Side-chain swaps in a minibinder against a Burkholderiales ATPase

The starting design is a helical minibinder of 66 residues, modelled with its second and third helices lying against an ATPase with chaperone activity from Burkholderiales. The target sequence may be just one domain of that protein. All structures and binding effects here are computed estimates, plausible but not measured.

Target: MYDHNQTLVPDSFLALYTRNSRPTLERRELEARYEACEDLALHVAELCRNRQQGVDDAPEALHHCYDGLIAPPLSTPRPEAVWVVRRVAELLEWPVPGWVDSAGE

Starting design: QRRYRLTPEQRRELIRGMREDPLRAFLEVYAIILEAEPTPEARREAVRALMAFSNYLERNPEALRQ

Predicted structure:
């Protein structure tokens, strides 16, 4: 029986570190950054659930999350911060606000 | 065996921040954890402790009354 819980980096995260169809990070570092971002998204989503935030809160809550991610001291690179926000929305089953698409550029 | 831990001042600021803005407080402590350059296991343990404390405060609203 092989392990079905392997570290697969989704295409959306791979795209952050791909230029001209070539990776811009070594695989081990890419995986480490993905795991950290996924872990962060899971915990942020849990915080939103614990505060009983719902879909009507999504635009402001996700923007607040994004601002915190990119601000010092954490200073998450903008593409990773956008990825985390999208993942939080996915975990909470919230629609992704339109501003998210523009922030990653 | 060394684990990342908050200073007493950082802990007081965490409690205040978690009463006012739990998401921002979490992200700020997470940054502090990362600045210590922990092993992945040390990072996960520190974050697990932070989440447990956050959940405690949510379940005990009178602890936030102050």
């Amino acid at each position: 029986m092989y392990d079905h819980n392997q570290t697969l980096v989704p295409d959306s995260f791979l795209a952050l570190y791909t230029r001209n169809s070539r990776p811009t990070l070594e695989r081990r570092e890419l995986e480490a950054r993905y795991e950290a971002c996924e872990d962060l998204a899971l915990h942020v989503a849990e915080l939103c659930r614990n505060r009983q935030q719902g879909v009507d809160d999504a635009p402001e809550a996700l923007h607040h999350c994004y601002d915190g991610l990119i601000a010092p001291p954490l200073s998450t690179p903008r593409p990773e911060a956008v990825w985390v926000v999208r993942r939080v929305a996915e975990l909470l089953e919230w629609p992704v606000p339109g501003w998210v698409d523009s922030a990653g550029e | 065996q060394r684990r990342y831990r908050l200073t007493p001042e950082q802990r007081r600021e965490l409690i205040r921040g978690m009463r006012e803005d739990p998401l921002r407080a979490f992200l700020e402590v997470y940054a502090i954890i990362l600045e210590a350059e922990p092993t992945p296991e040390a990072r996960r343990e520190a974050v697990r402790a932070l989440m447990a404390f956050s959940n405690y405060l949510e379940r005990n609203p009178e602890a936030l009354r102050q």

Binder helix 2 supplies a largely hydrophobic face. Its L23 rests against target V44, H64 and C65, and F26 against target L40, H43 and L47. Binder L27, Y30 and A31 together cover target L40, G68, L69 and the loop residues P73 and L74. Near the start of this helix, binder P22 meets target R51, while D21, in the preceding loop, hydrogen-bonds to target H64.

On binder helix 3, V47 and M51 both touch target H43. Polar contacts flank them: binder R43 and E58 form salt bridges with target D39 and R51, respectively, and binder N55 hydrogen-bonds to target N50. Every swap below is made in the binder, and each trial is built on and compared with the best design so far.

Problem 1. Classify the predicted effect of Y30M on binding as increased, decreased or unchanged.

Solution. Decreased. The tyrosine on helix 2 lies against target L40 and L74, and with methionine the binder has no reliable placement. A broad ring may cover these leucines better than a flexible chain does. Y30 stays.

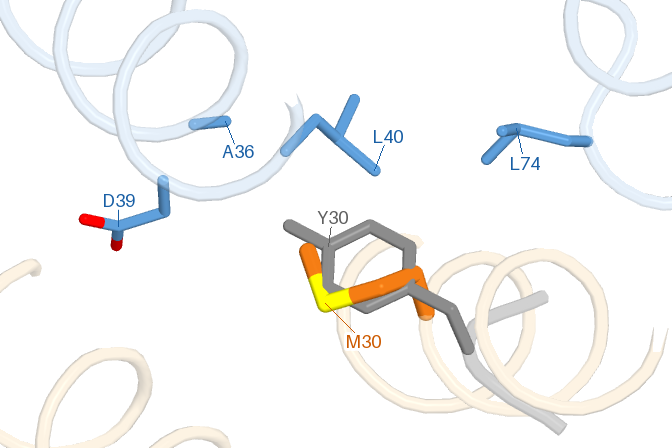
Y30M beside target A36, D39, L40 and L74, with the old side chain gray, the new one orange and target residues blue. These views use one predicted model apiece and draw its polar contacts as dashes; the text follows the consensus of the predictions, so the two can differ.

Problem 2. Is it true that V47K would leave binding unaffected?

Solution. No, predicted binding drops. Valine on helix 3 touches target H43, whereas the lysine variant cannot be positioned with confidence. A long, charged chain probably fits poorly against that histidine. The swap is dropped.

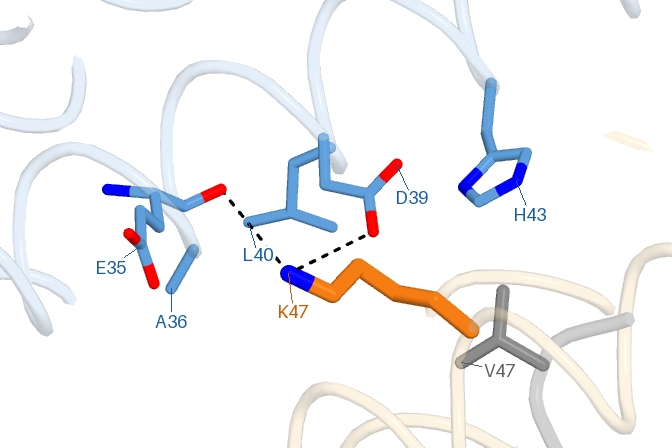
V47K with target E35, A36, D39, L40 and H43.

Problem 3. What is R24V likely to do to binding?

Solution. Likely nothing. Arginine on helix 2 only grazes target H64 and G68, and valine still grazes H64, so little seems to be at stake. Binder M51 loses its contact with target L47 at no evident cost. The starting design stands.

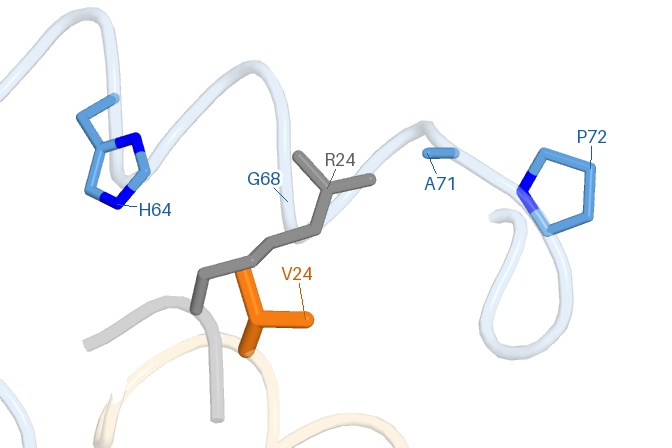
R24V near target H64, G68, A71 and P72.

Problem 4. Weaker or stronger: the binder with E20A+V47A?

Solution. Much stronger, by prediction. Position 20, on helix 1, has no steady target contact before or after. Alanine at 47 still touches target H43, binder R44 gains contact with target D39, and binder D21 loses its packing against target H64. A smaller side chain may let helix 3 settle better, though neither swap is tested alone. Both are carried forward.

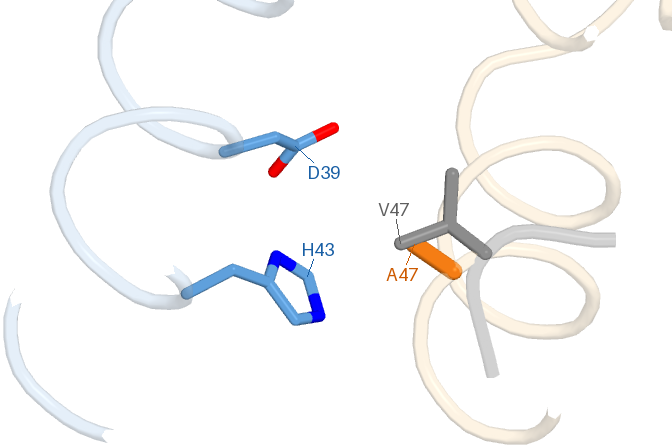
V47A beside target D39 and H43.

Problem 5. Is the L23F+F53L variant expected to keep, gain or lose binding?

Solution. It is likely to lose a great deal. L23 nestles against target V44, H64 and C65, while F53 on helix 3 has no lasting target contact. The variant finds no dependable position. Phenylalanine may crowd the site at 23, or the swap at 53 may disturb the binder's fold. Neither is kept.

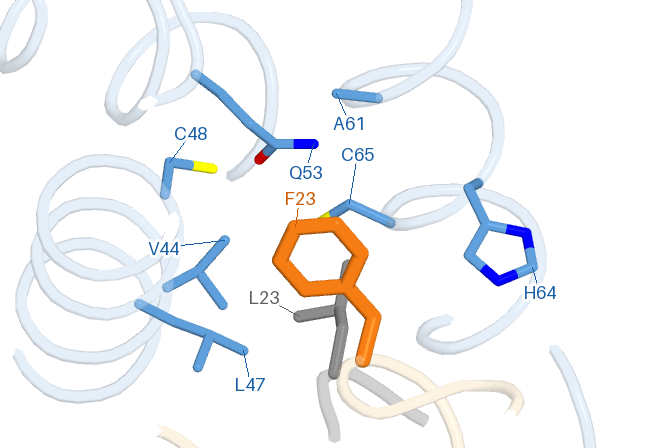
L23F among target V44, L47, A61, H64 and C65.

Problem 6. Would A47K strengthen how the binder grips the target?

Solution. No, the modelled grip is far weaker. Alanine sits against target H43, and lysine again leaves the complex uncertain. Lysine has now fared poorly in place of both valine and alanine, suggesting a site suited to something small and uncharged. A47 stays.

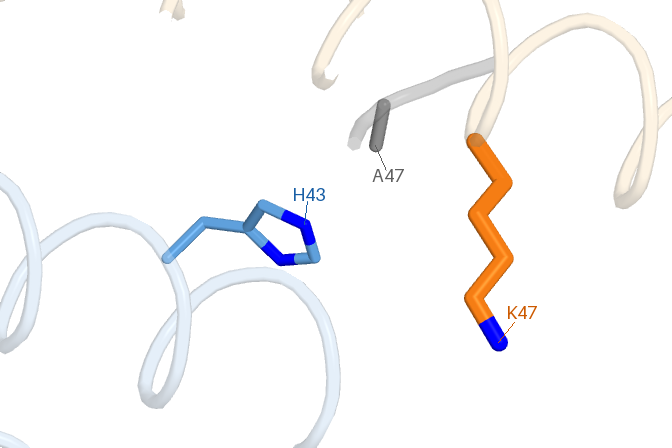
A47K beside target H43.

Problem 7. Classify the predicted effect of R44E+R48K on binding as increased, decreased or unchanged.

Solution. Greatly decreased. On helix 3, R44 leans on target D39, but glutamate only brushes target H43. Position 48 loses its faint touch on that histidine, and binder R24 loses contact with target G68. Repulsion between the glutamate and target D39 is a plausible cause, though not an isolated one. Both arginines stay.

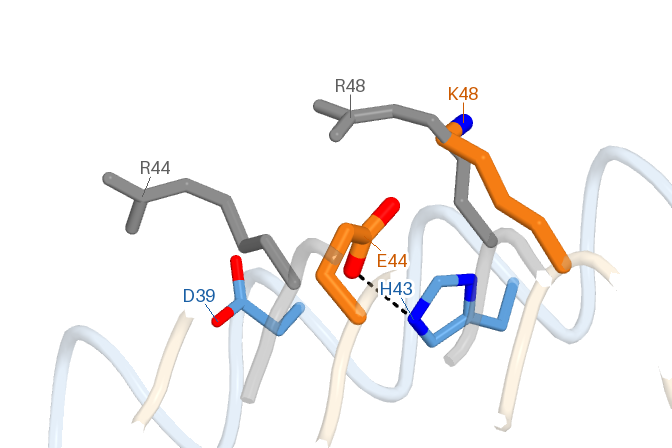
R44E+R48K with target D39 and H43.

Problem 8. Is it true that R43K would leave binding unaffected?

Solution. No, computed binding falls sharply. In the best design so far, R43 barely reaches target E35, yet the lysine variant has no trustworthy placement. So light a contact does not explain the loss. The starting salt bridge to target D39 hints that arginine's reach and shape matter beyond its charge. R43 stays.

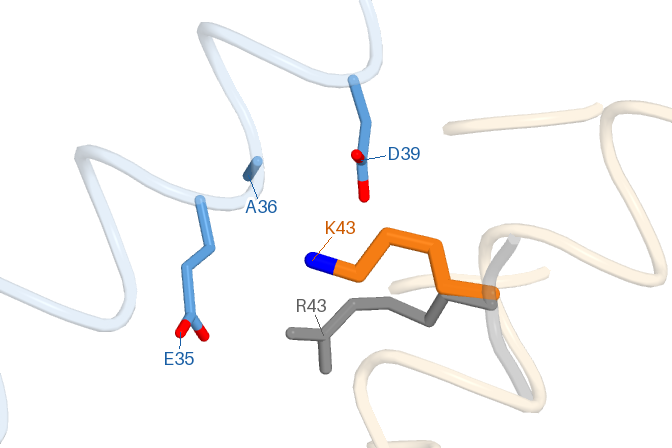
R43K laid onto the earlier design's pose, near target E35, A36 and D39.

Problem 9. What is P40I+R43S likely to do to binding?

Solution. Likely diminish it severely. P40 on helix 3 rests on target E35, which R43 also skims, and without them the binder's position becomes unclear. Losing proline could alter the local backbone, while serine removes a positive charge near an acidic patch. Both swaps are discarded.

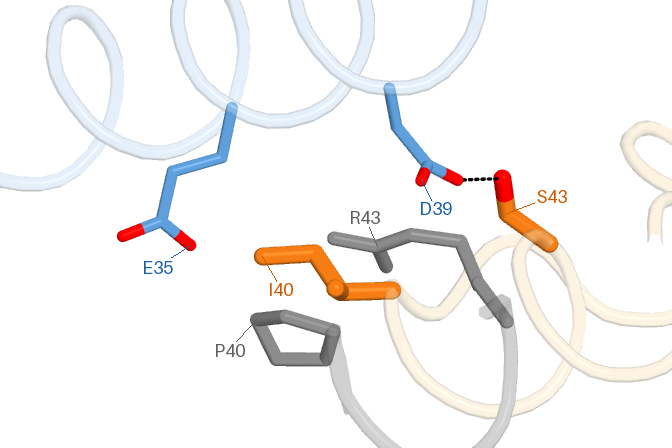
P40I+R43S with target E35 and D39.

Problem 10. Weaker or stronger: the binder with P22V+L23N?

Solution. Far weaker, as modelled. P22 meets target R51 and L23 meets target V44, H64 and C65, but the variant yields no convincing complex. Polar asparagine probably suits the leucine's mostly nonpolar site badly, and replacing proline may also change the start of helix 2. Neither swap is kept.

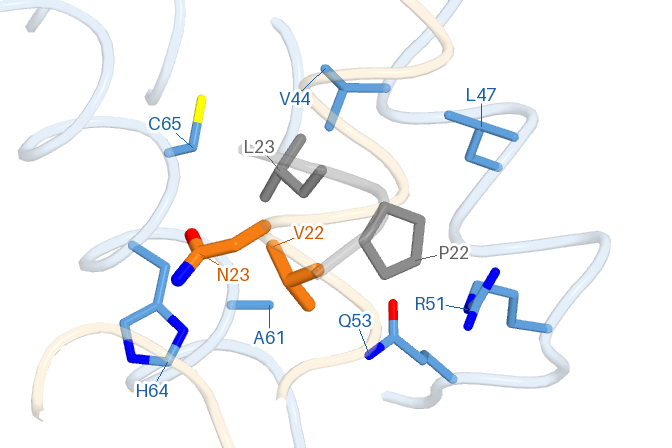
P22V+L23N near target V44, R51, H64 and C65.

Problem 11. Is the E28F+R44L variant expected to keep, gain or lose binding?

Solution. It is expected to lose binding heavily. E28 on helix 2 touches target P73, and R44 touches target D39. With both made hydrophobic, no reliable arrangement emerges. As in trial 7, losing arginine beside an acidic residue may matter, but a second swap again clouds the cause. The pair is dropped.

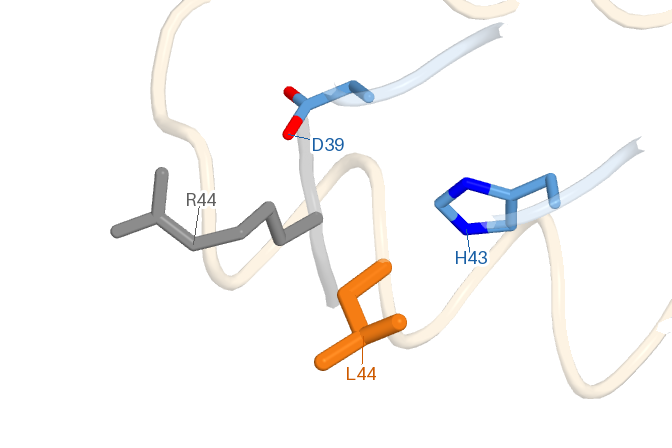
R44L beside target D39 and H43.

Problem 12. Would L23A+L27F strengthen how the binder grips the target?

Solution. No, it greatly weakens the predicted grip. L23 lies against target V44, H64 and C65, and L27 against target G68, L69 and L74. The variant's placement is unresolved. Alanine may leave a hollow at one site while phenylalanine overfills the other. Both leucines stay.

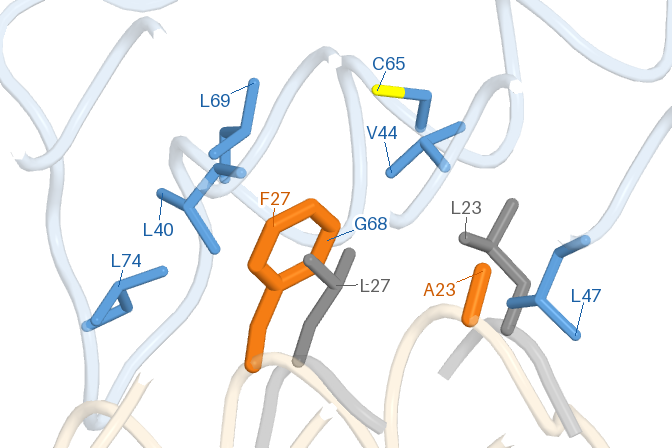
L23A+L27F among target V44, C65, G68, L69 and L74.

Problem 13. Classify the predicted effect of F26N+R43Y on binding as increased, decreased or unchanged.

Solution. Sharply decreased. F26 covers target H43 and L47, R43 grazes target E35, and the variant cannot be docked convincingly. Asparagine gives up a broad nonpolar surface, but changing R43 alone is already costly in trial 8, so the share due to F26N is unknown. Neither is kept.

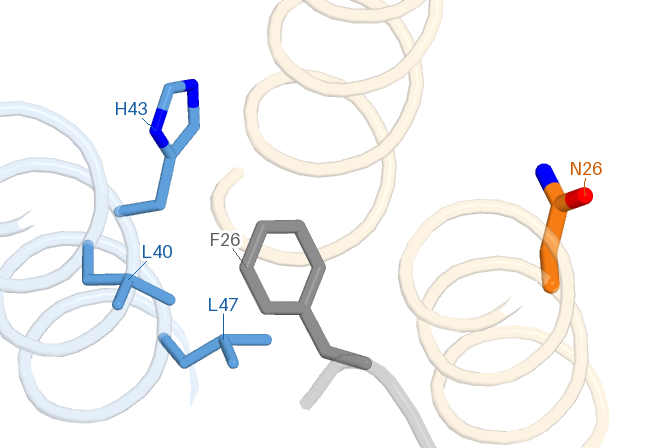
F26N laid onto the earlier design's pose, with target L40, H43 and L47.

Problem 14. Is it true that A31I would leave binding unaffected?

Solution. No, binding is predicted to drop steeply. Alanine on helix 2 fits against the target loop at P73 and L74, and isoleucine leaves no well-defined complex. There is probably little room for more than a methyl group. A31 stays.

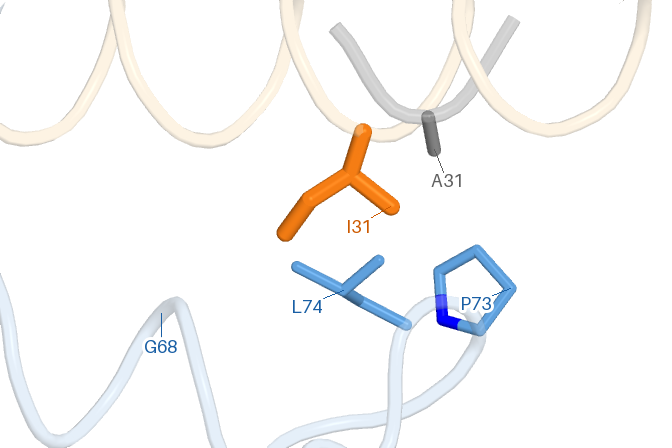
A31I beside target G68, P73 and L74.

Problem 15. What is R24F+L27A likely to do to binding?

Solution. Likely diminish it greatly. R24 now rests on target G68, and L27 spans target G68, L69 and L74. The variant has no settled position. Since position 24 tolerates valine in trial 3, lost leucine packing is a reasonable suspect, though phenylalanine could also interfere. Both swaps are dropped.

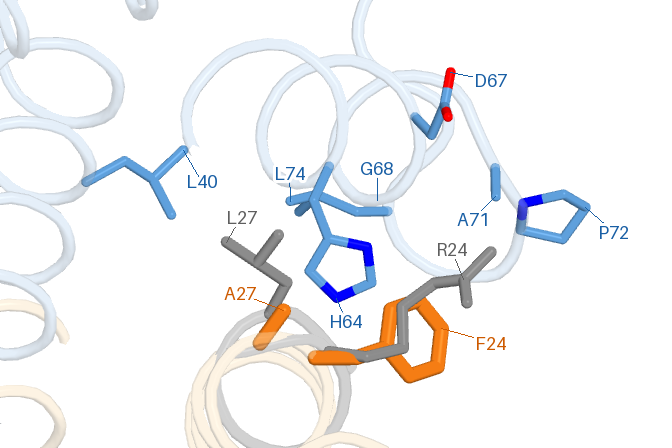
R24F+L27A laid onto the earlier design's pose, near target L40, H64, G68 and L74.

Problem 16. Weaker or stronger: the binder with A42E?

Solution. Stronger, by prediction. Neither alanine nor glutamate at this helix 3 position makes steady contact with the target. Elsewhere, binder Y30 gains contact with target H43. The effect seems indirect, and the contacts do not show how it arises. A42E joins the best design so far.

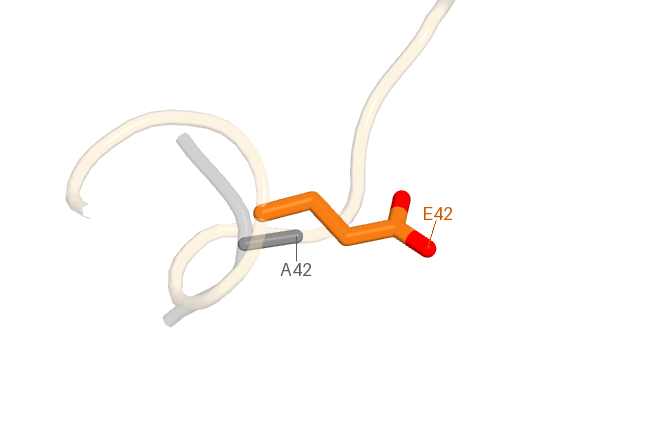
A42E, with no target residue close enough to be drawn.

Problem 17. Is the M51I+E58Q variant expected to keep, gain or lose binding?

Solution. It is likely to gain binding. Isoleucine on helix 3 meets target H43, E46 and L47, just as methionine does. Glutamine gives up the salt bridge to target R51 and only brushes it. The less flexible isoleucine may pack more favorably, but the contacts alone do not explain the gain or apportion it. Both swaps are carried forward.

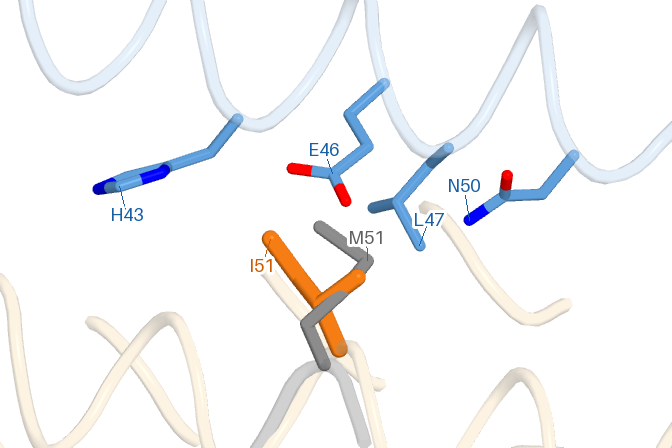
M51I among target H43, E46, L47 and N50.

Problem 18. Would A47V+Q58E strengthen how the binder grips the target?

Solution. No, the computed grip is much weaker. Glutamate restores the salt bridge to target R51, and valine still touches target H43. However, binder L27, Y30 and R44 lose contact with target L74, H43 and D39, respectively. Together with trial 4, this suggests that valine's bulk shifts how the binder sits, although neither trial isolates it. A47 and Q58 stay.

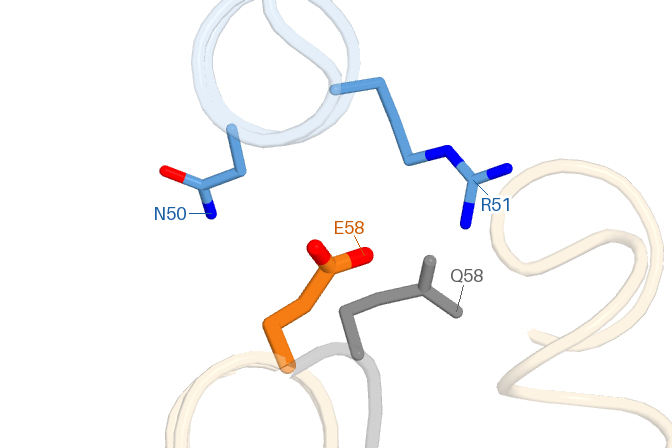
Q58E beside target N50 and R51.

Problem 19. Classify the predicted effect of E28K on binding as increased, decreased or unchanged.

Solution. Essentially unchanged. Glutamate rests on target P73, which lysine scarcely reaches, and binder R24 gains a hydrogen bond to target H64. The sign of the charge at 28 appears to matter little. The swap is not kept.

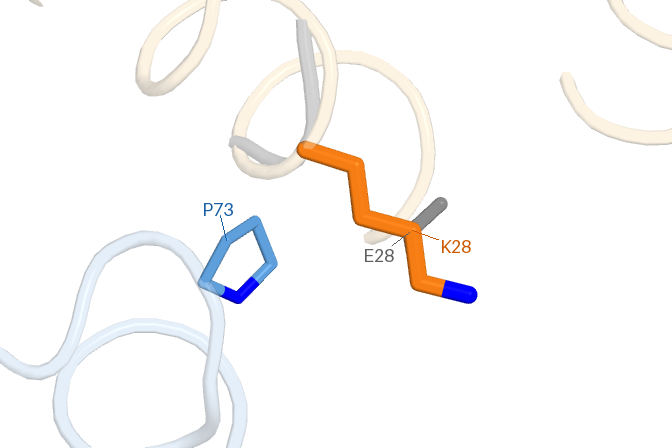
E28K beside target P73.

The best design overall carries E20A+A42E+V47A+M51I+E58Q. Its interface is modelled with confidence, and it is predicted to bind far better than the start.

Final design: QRRYRLTPEQRRELIRGMRADPLRAFLEVYAIILEAEPTPEERREAARALIAFSNYLQRNPEALRQ

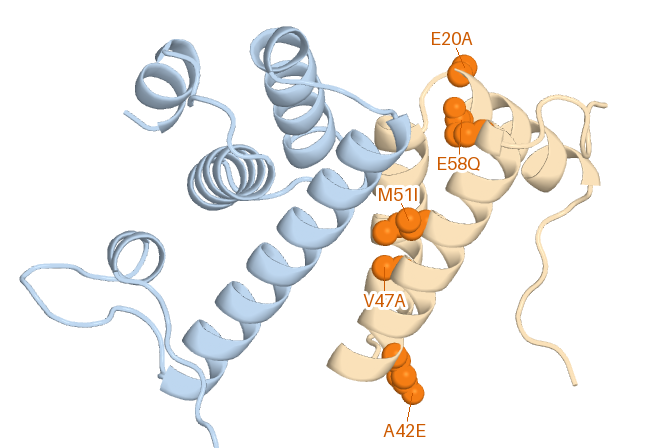
The whole final complex, with the target pale blue, the binder pale orange and side chains that differ from the start as orange spheres.

For this target, the predictions favor a closely fitted hydrophobic face on binder helix 2. That means leucine at 23 against target V44, H64 and C65, leucine at 27 against target G68, L69 and L74, aromatic rings at 26 and 30 around target H43, and alanine at 31 against the target loop. Only positions 30 and 31 of this face are tested singly.

On helix 3, they favor alanine at 47 and isoleucine at 51 beside target H43, with arginines at 43 and 44, both of which form salt bridges to target D39 in the final model. Glutamate at 42 helps without steady target contact, while the salt bridge from 58 appears dispensable. Binder D21 and N55 hydrogen-bond to target H64 and N50, but are never varied.

The predictions argue against bulk at binder positions 31 and 47, methionine at 30, resizing the leucines at 23 and 27, making the hydrophobic face polar, and replacing the arginines that face target D39, even with lysine at 43.